# Antibody recognition of a gammaproteobacterial phage tail protein

The surface covered by the antibody Fv combined an N-terminal loop, an arginine-rich stretch leading into a helix, and a largely hydrophobic turn between strands. It belonged to a phage tail protein from Gammaproteobacteria. All structures and binding outcomes described here came from computation rather than experiment.

Target sequence: MAETLPDVPMDREPQITPQASVDTVKFGDGYEQRRPSGINHIKDQASVSWSRLRRHEFDSLFPFLKNRLGVTPFLWTPPGGSAPRKWVCETLSHAQANAVLWRVSATFREVVA

Starting design: VH: DVQLQESGPSLVKPSQTLSLTCSVTGDSVTDDSWSWIRKFPGNRLEYMGYVTFSGRAYYNPSLKSRISITRDTSKNQYYLDLNSVTTEDTATYYCANYYLDYWGQGTLVTVSA VL: DIVLTQSPATLSVTPGNSVSLSCRASQSIGSYLHWYQQKSHESPRLLIKAASILESGIPSRFSGSGSGTDFTLSINSVETEDFGMYFCQQDYGVHYTFGGGTKLEIK

Predicted structure:
């Protein structure tokens, strides 16, 4: 059962980019055939950041993502979405932005299961 | 040059709803999270809650059944509604950003029969 | 909630002398403690952030120290414009809380 991404202040306008998974077959005459690798071959990738997290928000968010990094899906509804979707965190970084605020950056890949 | 300005009635009768407006200039209300704070007679400060850039609100548990904080992005304003007031809600009310580094001038609201 | 206890409640001082104001937290809050000044009929003004960092535009006679549970605001050579209320505030916990304040008044 996938848990939900902590509700802490995310930076506005995460970049969401559709990604296609395509099988390519080449023939001896130079012709190529492209087809979807599966039924749900178009999945989103999201670049997300949190640039002004308070300490308790950082302590909620960063361990959540780190413990799931690369492997464990979680639920998140992107801006403008009506329902949660499943994502895996592919990249994750943090920095202390100033004496009291924290910055986290991540990329999410949409998954089915 | 962010500026915050509170407006609303200076006198409210017990059992009524106290309604205040904060007008934001020099920044978009969608670019930050926005707070309400009050100062009681005797100089005690109380953080009341905030509304996020996405429109969700979070409240001090001591007020959660009576308080509503909302915003109107088209007017660049956010609002405080405090229900069922008593004389103990007499205070100077301030709007401020989430991080409390920009404050309005404050407005005194007296709750009296 | 994290309780902040300020002492003394009132501090009388002759201009030119130095003072220290205390803020004690009910649990360790690291350096997540901020100091505000509020003069009569004005909004609070941030003086010190993160226990010890002087906010831009604040005179160097103000300084802050401490971490964990015990914090001090110091004013070296108090000037007449410094009289008013001083509050500490923490942003470590989920809910922001303020201290009860110290009134700095002329002796």
């Amino acid at each position: 059962m996938a848990e939900t991404l902590p509700d802490v202040p995310m930076d506005r306008e995460p970049q969401i980019t559709p990604q296609a998974s395509v099988d390519t077959v080449k023939f001896g005459d130079g012709y190529e055939q492209r087809r979807p690798s599966g039924i749900n071959h178009i999945k989103d990738q999201a670049s997300v950041s949190w640039s002004r997290l308070r300490r308790h928000e950082f302590d909620s968010l960063f361990p959540f993502l780190k413990n799931r990094l690369g492997v464990t899906p979680f639920l998140w509804t992107p801006p403008g979405g009506s329902a949660p979707r499943k994502w895996v965190c592919e990249t994750l970084s943090h920095a202390q932005a100033n004496a009291v605020l924290w910055r986290v950056s991540a990329t999410f890949r949409e998954v089915v299961a | 040059d962010v500026q915050l300005q509170e407006s609303g009635p200076s006198l409210v009768k017990p059992s009524q709803t106290l309604s205040l407006t904060c007008s934001v200039t020099g920044d978009s209300v969608t670019d930050d999270s926005w707070s309400w704070i009050r100062k009681f007679p005797g100089n005690r400060l109380e953080y009341m809650g905030y509304v996020t850039f996405s429109g969700r609100a979070y409240y001090n548990p001591s007020l959660k059944s009576r308080i509503s904080i909302t915003r109107d992005t088209s007017k660049n304003q956010y609002y405080l509604d405090l229900n069922s007031v008593t004389t103990e809600d007499t205070a100077t009310y301030y709007c401020a950003n989430y991080y409390l580094d920009y404050w309005g001038q404050g407005t005194l609201v007296t709750v009296s029969a | 909630d994290i309780v902040l206890t300020q002492s003394p409640a009132t501090l009388s001082v002759t201009p030119g002398n130095s003072v220290s104001l205390s803020c004690r937290a009910s649990q360790s809050i690291g350096s997540y403690l901020h100091w505000y000044q509020q003069k009569s009929h004005e909004s609070p003004r941030l003086l010190i952030k993160a226990a010890s960092i002087l906010e831009s535009g604040i005179p160097s006679r103000f300084s802050g120290s401490g971490s964990g549970t015990d914090f001090t605001l110091s004013i070296n050579s108090v000037e007449t414009e410094d009289f008013g209320m001083y509050f500490c505030q923490q942003d470590y916990g989920v809910h922001y809380t303020f201290g009860g304040g110290t009134k700095l008044e002329i002796k």

Numbering is sequential along each chain. HC and LC mark the antibody's heavy and light chains, and residues without a prefix belong to the target. Each step mutated the working design, the best so far, and was ranked against it.

## 1. LC Y96F

LC Y96F ranked far lower. The tyrosine, in CDR-L3, had packed against R54, and the variant could not be placed reliably on the target. Only a hydroxyl was removed, which suggested that this group mattered, although packing alone did not explain why.

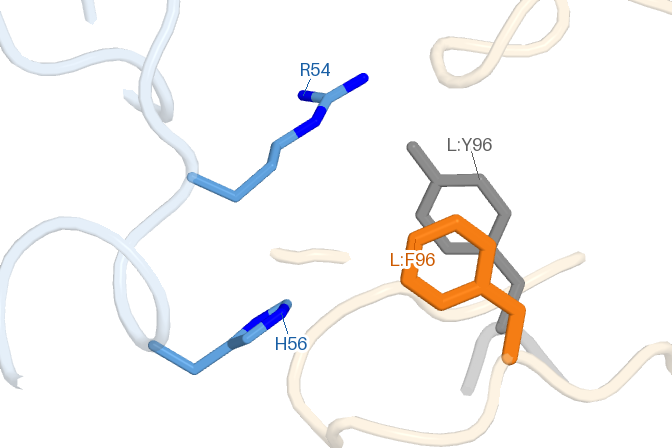
LC Y96F beside R54 and H56, with the old side chain gray, the new one orange and target residues blue. Each close-up shows one of several predicted models, with close polar atoms joined by dashes; only those that persist from model to model count as bonds in the text.

## 2. HC Y98S

HC Y98S ranked lower. This CDR-H3 tyrosine had rested against R54 and hydrogen-bonded to both R54 and E57. No dependable binding geometry emerged with serine, which retains a hydroxyl but probably lacked the necessary reach and packing surface.

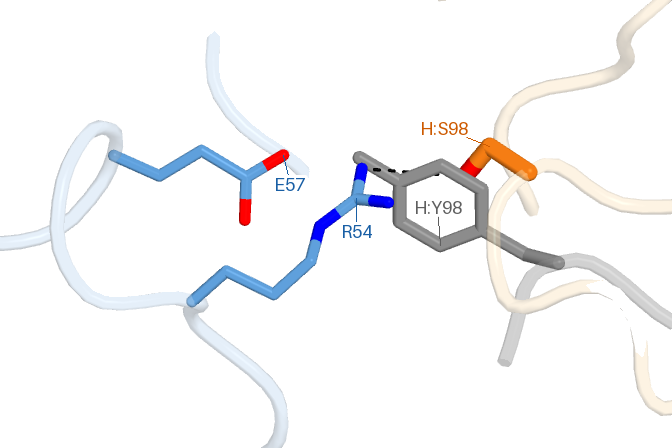
HC Y98S with target R54 and E57.

## 3. HC Y99F/LC Y32S/LC G93R

The combination HC Y99F/LC Y32S/LC G93R ranked below the working design. HC F99 still packed against R52 but lost the tyrosine's hydrogen bond to its backbone. LC S32 gave up contacts with R55, V100 and W102, while LC R93 only grazed H56, losing the glycine's backbone bond to R54. The individual costs could not be separated.

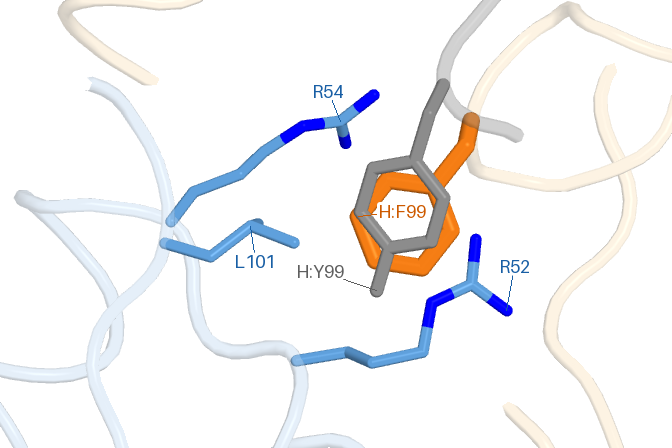
HC Y99F with target R52, R54 and L101.

## 4. HC S33F/HC D101E/LC V94P

HC S33F/HC D101E/LC V94P ranked higher and became the working design. Two positions without stable contacts acquired them: HC F33, in CDR-H1, packed against the hydrophobic V8 and P9, and the longer HC E101, in CDR-H3, formed a salt bridge with R52. LC P94 preserved packing against H56. HC D27 also gained a salt bridge to R12, while two light-chain backbone bonds to R54 disappeared. The new contacts plausibly outweighed these losses, but no mutation could be credited alone.

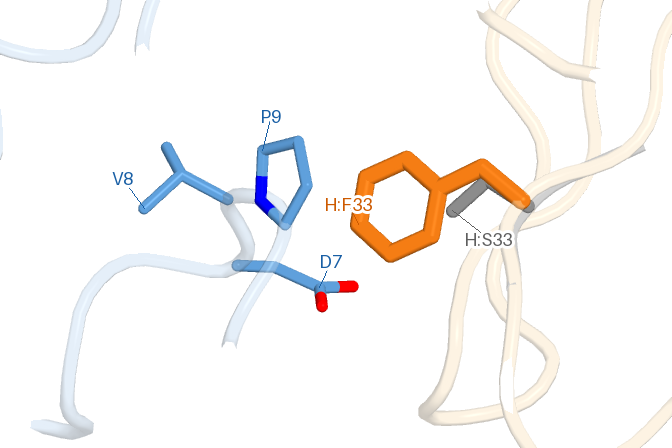
HC S33F near D7, V8 and P9, with the old binder laid onto the new pose.

## 5. HC F33A/HC S54N/HC Y98F

With HC F33A/HC S54N/HC Y98F, the design ranked far lower, and its placement became uncertain. The original side chains had supplied, respectively, packing against V8 and P9, a hydrogen bond to D7, and a hydrogen bond to E57. Disturbing all three anchors together may have been too much.

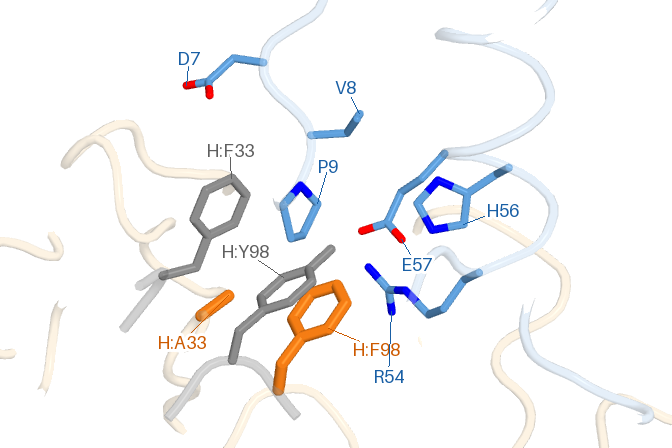
HC Y98F and HC F33A with target D7, V8, P9, R54, H56 and E57.

## 6. HC F53T

The single mutation HC F53T ranked far higher and was carried forward. This CDR-H2 phenylalanine had touched P9 and M10 in the starting design but had no lasting target contact in the working design. Threonine had none either, so the contacts left the gain unexplained. A smaller, more polar side chain may simply have suited the loop better.

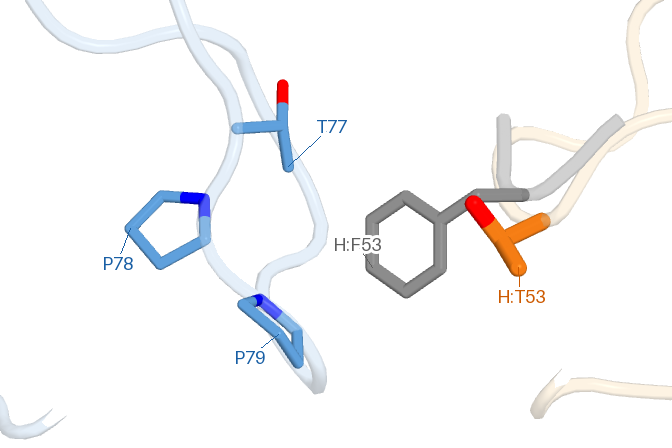
HC F53T with target T77, P78 and P79.

## 7. HC Y98F

On its own, HC Y98F ranked lower. The ring still packed against P9 and R54, but the hydrogen bonds to R54 and E57 vanished. Together with step 2, this implied that the position needed both an aromatic body and a polar tip.

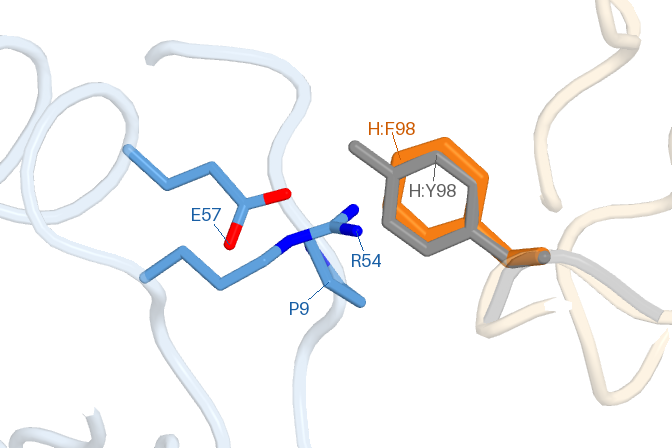
HC Y98F with target P9, R54 and E57.

## 8. HC D32N

HC D32N left the ranking essentially unchanged and was not adopted. In CDR-H1, a salt bridge with R12 gave way to a marginal contact, and backbone bonds from HC D31 to R12 and HC Y98 to R54 were lost. The charge appeared dispensable, perhaps because HC D27 also paired with R12.

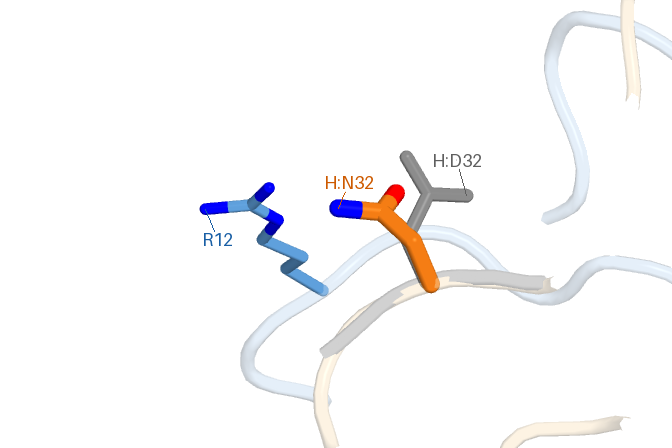
HC D32N with target R12.

## 9. HC F33W/HC R56Y/HC Y98Q

HC F33W/HC R56Y/HC Y98Q ranked far below the working design. The binder shifted, with HC W33 lying against R54 instead of V8 and P9, and HC Q98 merely brushing R52 and L101. HC Y56 packed along D7, V8 and P9 and bonded to the D7 backbone, whereas arginine had scarcely reached D7. These gains apparently could not offset the lost HC Y98 network and CDR-H1 bonds to R12.

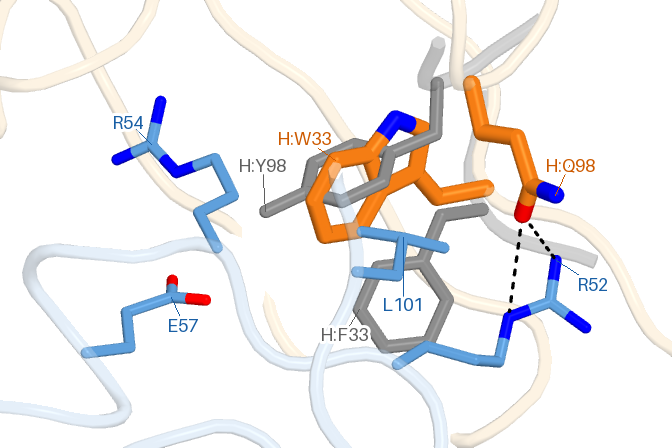
HC Y98Q and HC F33W near R52, R54, E57 and L101, with the old binder laid onto the new pose.

## 10. HC D31E/HC Y58L/HC Y98Q

The variant HC D31E/HC Y58L/HC Y98Q ranked far lower. HC E31 added a salt bridge to R12, but HC L58 lost the tyrosine's packing and hydrogen bond with D7. HC Q98 kept only a bond to E57, and R54 also lost its bond to LC Y96. The extra charge pair seemed a poor exchange for two tyrosines.

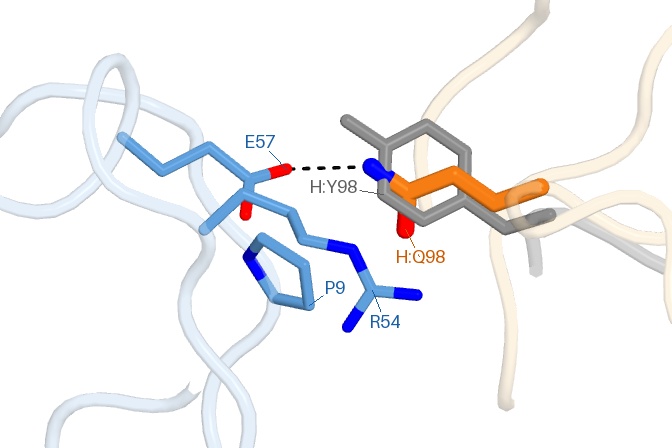
HC Y98Q with target P9, R54 and E57.

## 11. HC D31N

HC D31N ranked about level, and the working design stayed as it was. Asparagine preserved both the packing against R12 and the backbone hydrogen bond to it, neither of which requires a charged side chain.

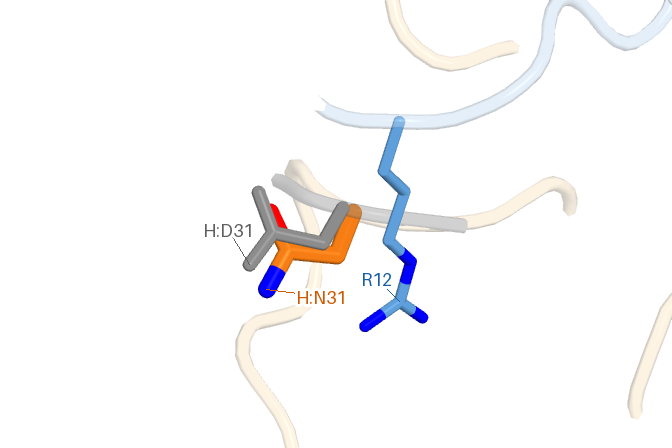
HC D31N with target R12.

## 12. HC D27N/HC Y98R/HC Y99E

A lower rank followed HC D27N/HC Y98R/HC Y99E. The binder moved, and HC N27, HC D31 and HC D32 all lost their hold on R12. HC R98 packed against R54 and took over the bond to the R52 backbone, while HC E99 contacted only L101. Charged residues seemed poor substitutes for rings that lay against arginines, although the loss around R12 may also have contributed.

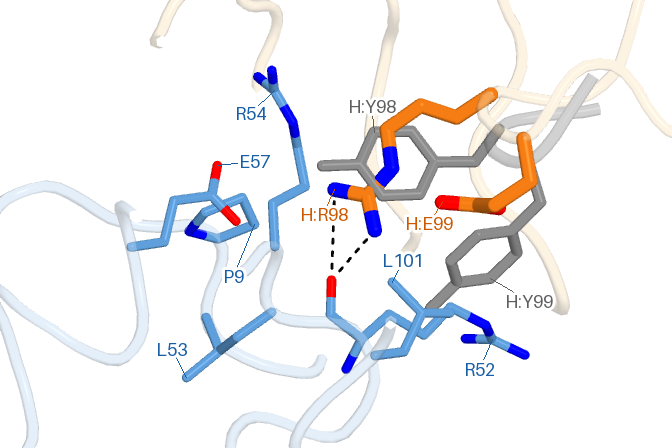
HC Y98R and HC Y99E near P9, R52, L53, R54, E57 and L101, with the old binder laid onto the new pose.

## 13. HC F33N/HC Y99F/LC G93S

HC F33N/HC Y99F/LC G93S ranked far lower. HC N33 hardly reached P9 and no longer covered V8. HC F99 retained its arginine packing but lost the bond to the R52 backbone, and HC D32 lost its salt bridge. LC S93, like glycine, only skimmed H56, making the heavy-chain mutations the likelier causes.

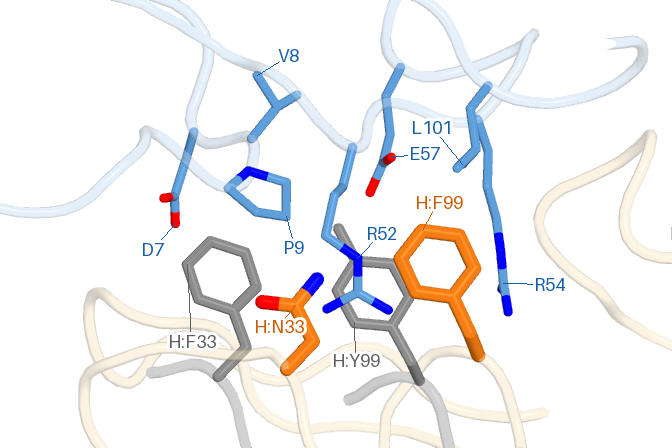
HC Y99F and HC F33N with target D7, V8, P9, R52, R54, E57 and L101.

## 14. HC Y58L/LC D91K/LC Y96W

Introducing HC Y58L/LC D91K/LC Y96W gave a far lower rank, with no trustworthy model of the complex. In the working design, HC Y58 bonded to D7, LC D91 formed a salt bridge with R54, and LC Y96 hydrogen-bonded to R54 and H56. Lysine might have repelled R54, and both tyrosine hydroxyls were gone, so any of the three could have contributed.

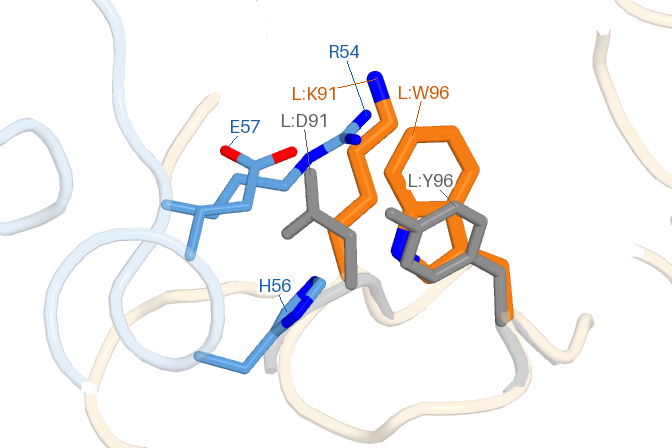
LC Y96W and LC D91K near R54, H56 and E57, with the variant laid onto the earlier design's pose.

## 15. HC Y58R/HC Y98G/LC P94N

HC Y58R/HC Y98G/LC P94N ranked well below the working design, by a large margin. HC R58 made no stable contact despite the negative charge of D7, which paired with HC R56 instead. HC G98 retained only a backbone bond to R54, and LC N94 made little contact with H56. Reduced packing at three sites probably outweighed the new salt bridge.

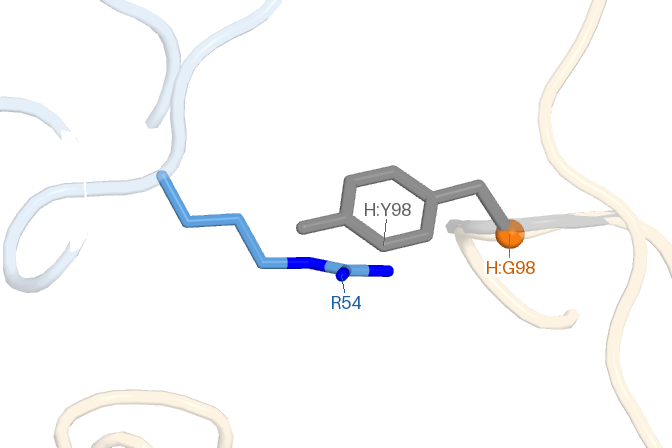
HC Y98G near R54, with the old binder laid onto the new pose.

## 16. LC Y32D

LC Y32D ranked about the same and was not retained. This CDR-L1 tyrosine had packed against R54, R55 and V100 and bonded to the backbones of the latter two. Aspartate kept only the V100 packing. The contacts did not explain this tolerance, though attraction to the nearby arginines may have compensated.

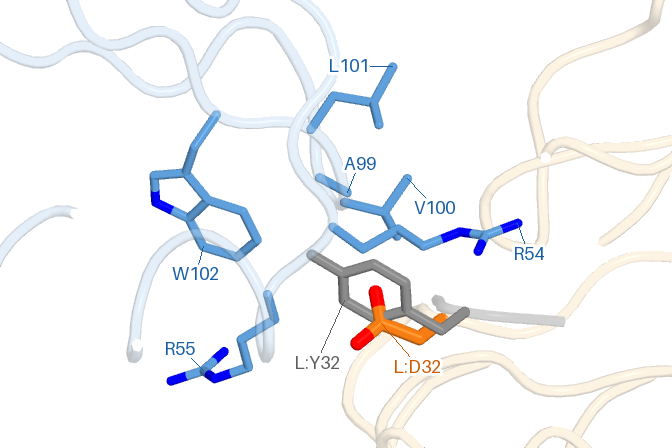
LC Y32D with target R54, R55, A99, V100, L101 and W102.

## What the target favored

The best design, reached in step 6, carried HC S33F/HC F53T/HC D101E/LC V94P. It ranked far higher than the starting design, with moderate confidence in its predicted interface.

Final design: VH: DVQLQESGPSLVKPSQTLSLTCSVTGDSVTDDFWSWIRKFPGNRLEYMGYVTTSGRAYYNPSLKSRISITRDTSKNQYYLDLNSVTTEDTATYYCANYYLEYWGQGTLVTVSA VL: DIVLTQSPATLSVTPGNSVSLSCRASQSIGSYLHWYQQKSHESPRLLIKAASILESGIPSRFSGSGSGTDFTLSINSVETEDFGMYFCQQDYGPHYTFGGGTKLEIK

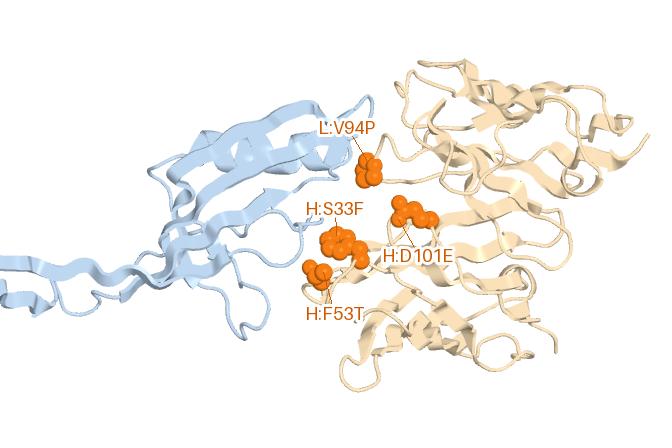
The final complex, with the target pale blue, the binder pale orange and side chains that differ from the start as orange spheres.

The predictions favored surrounding R54 with tyrosines at HC 98 and LC 96, whose rings packed against it and whose hydroxyls were available to bond with it, E57 or H56. Even phenylalanine ranked lower at either position. Threonine was strongly preferred to phenylalanine at HC 53, despite making no direct contact.

Combined mutations gave weaker support for phenylalanine at HC 33 over V8 and P9, tyrosine at HC 58 against D7, and tyrosine at HC 99 along R52. The same held for acidic residues at HC 101 and LC 91, facing R52 and R54, and for proline at LC 94 against H56. HC 31 and HC 32 each tolerated asparagine, and LC 32 tolerated aspartate. Overall, the predictions argued against removing the central hydroxyls, placing lysine beside R54, or trading aromatic packing for additional charge pairs.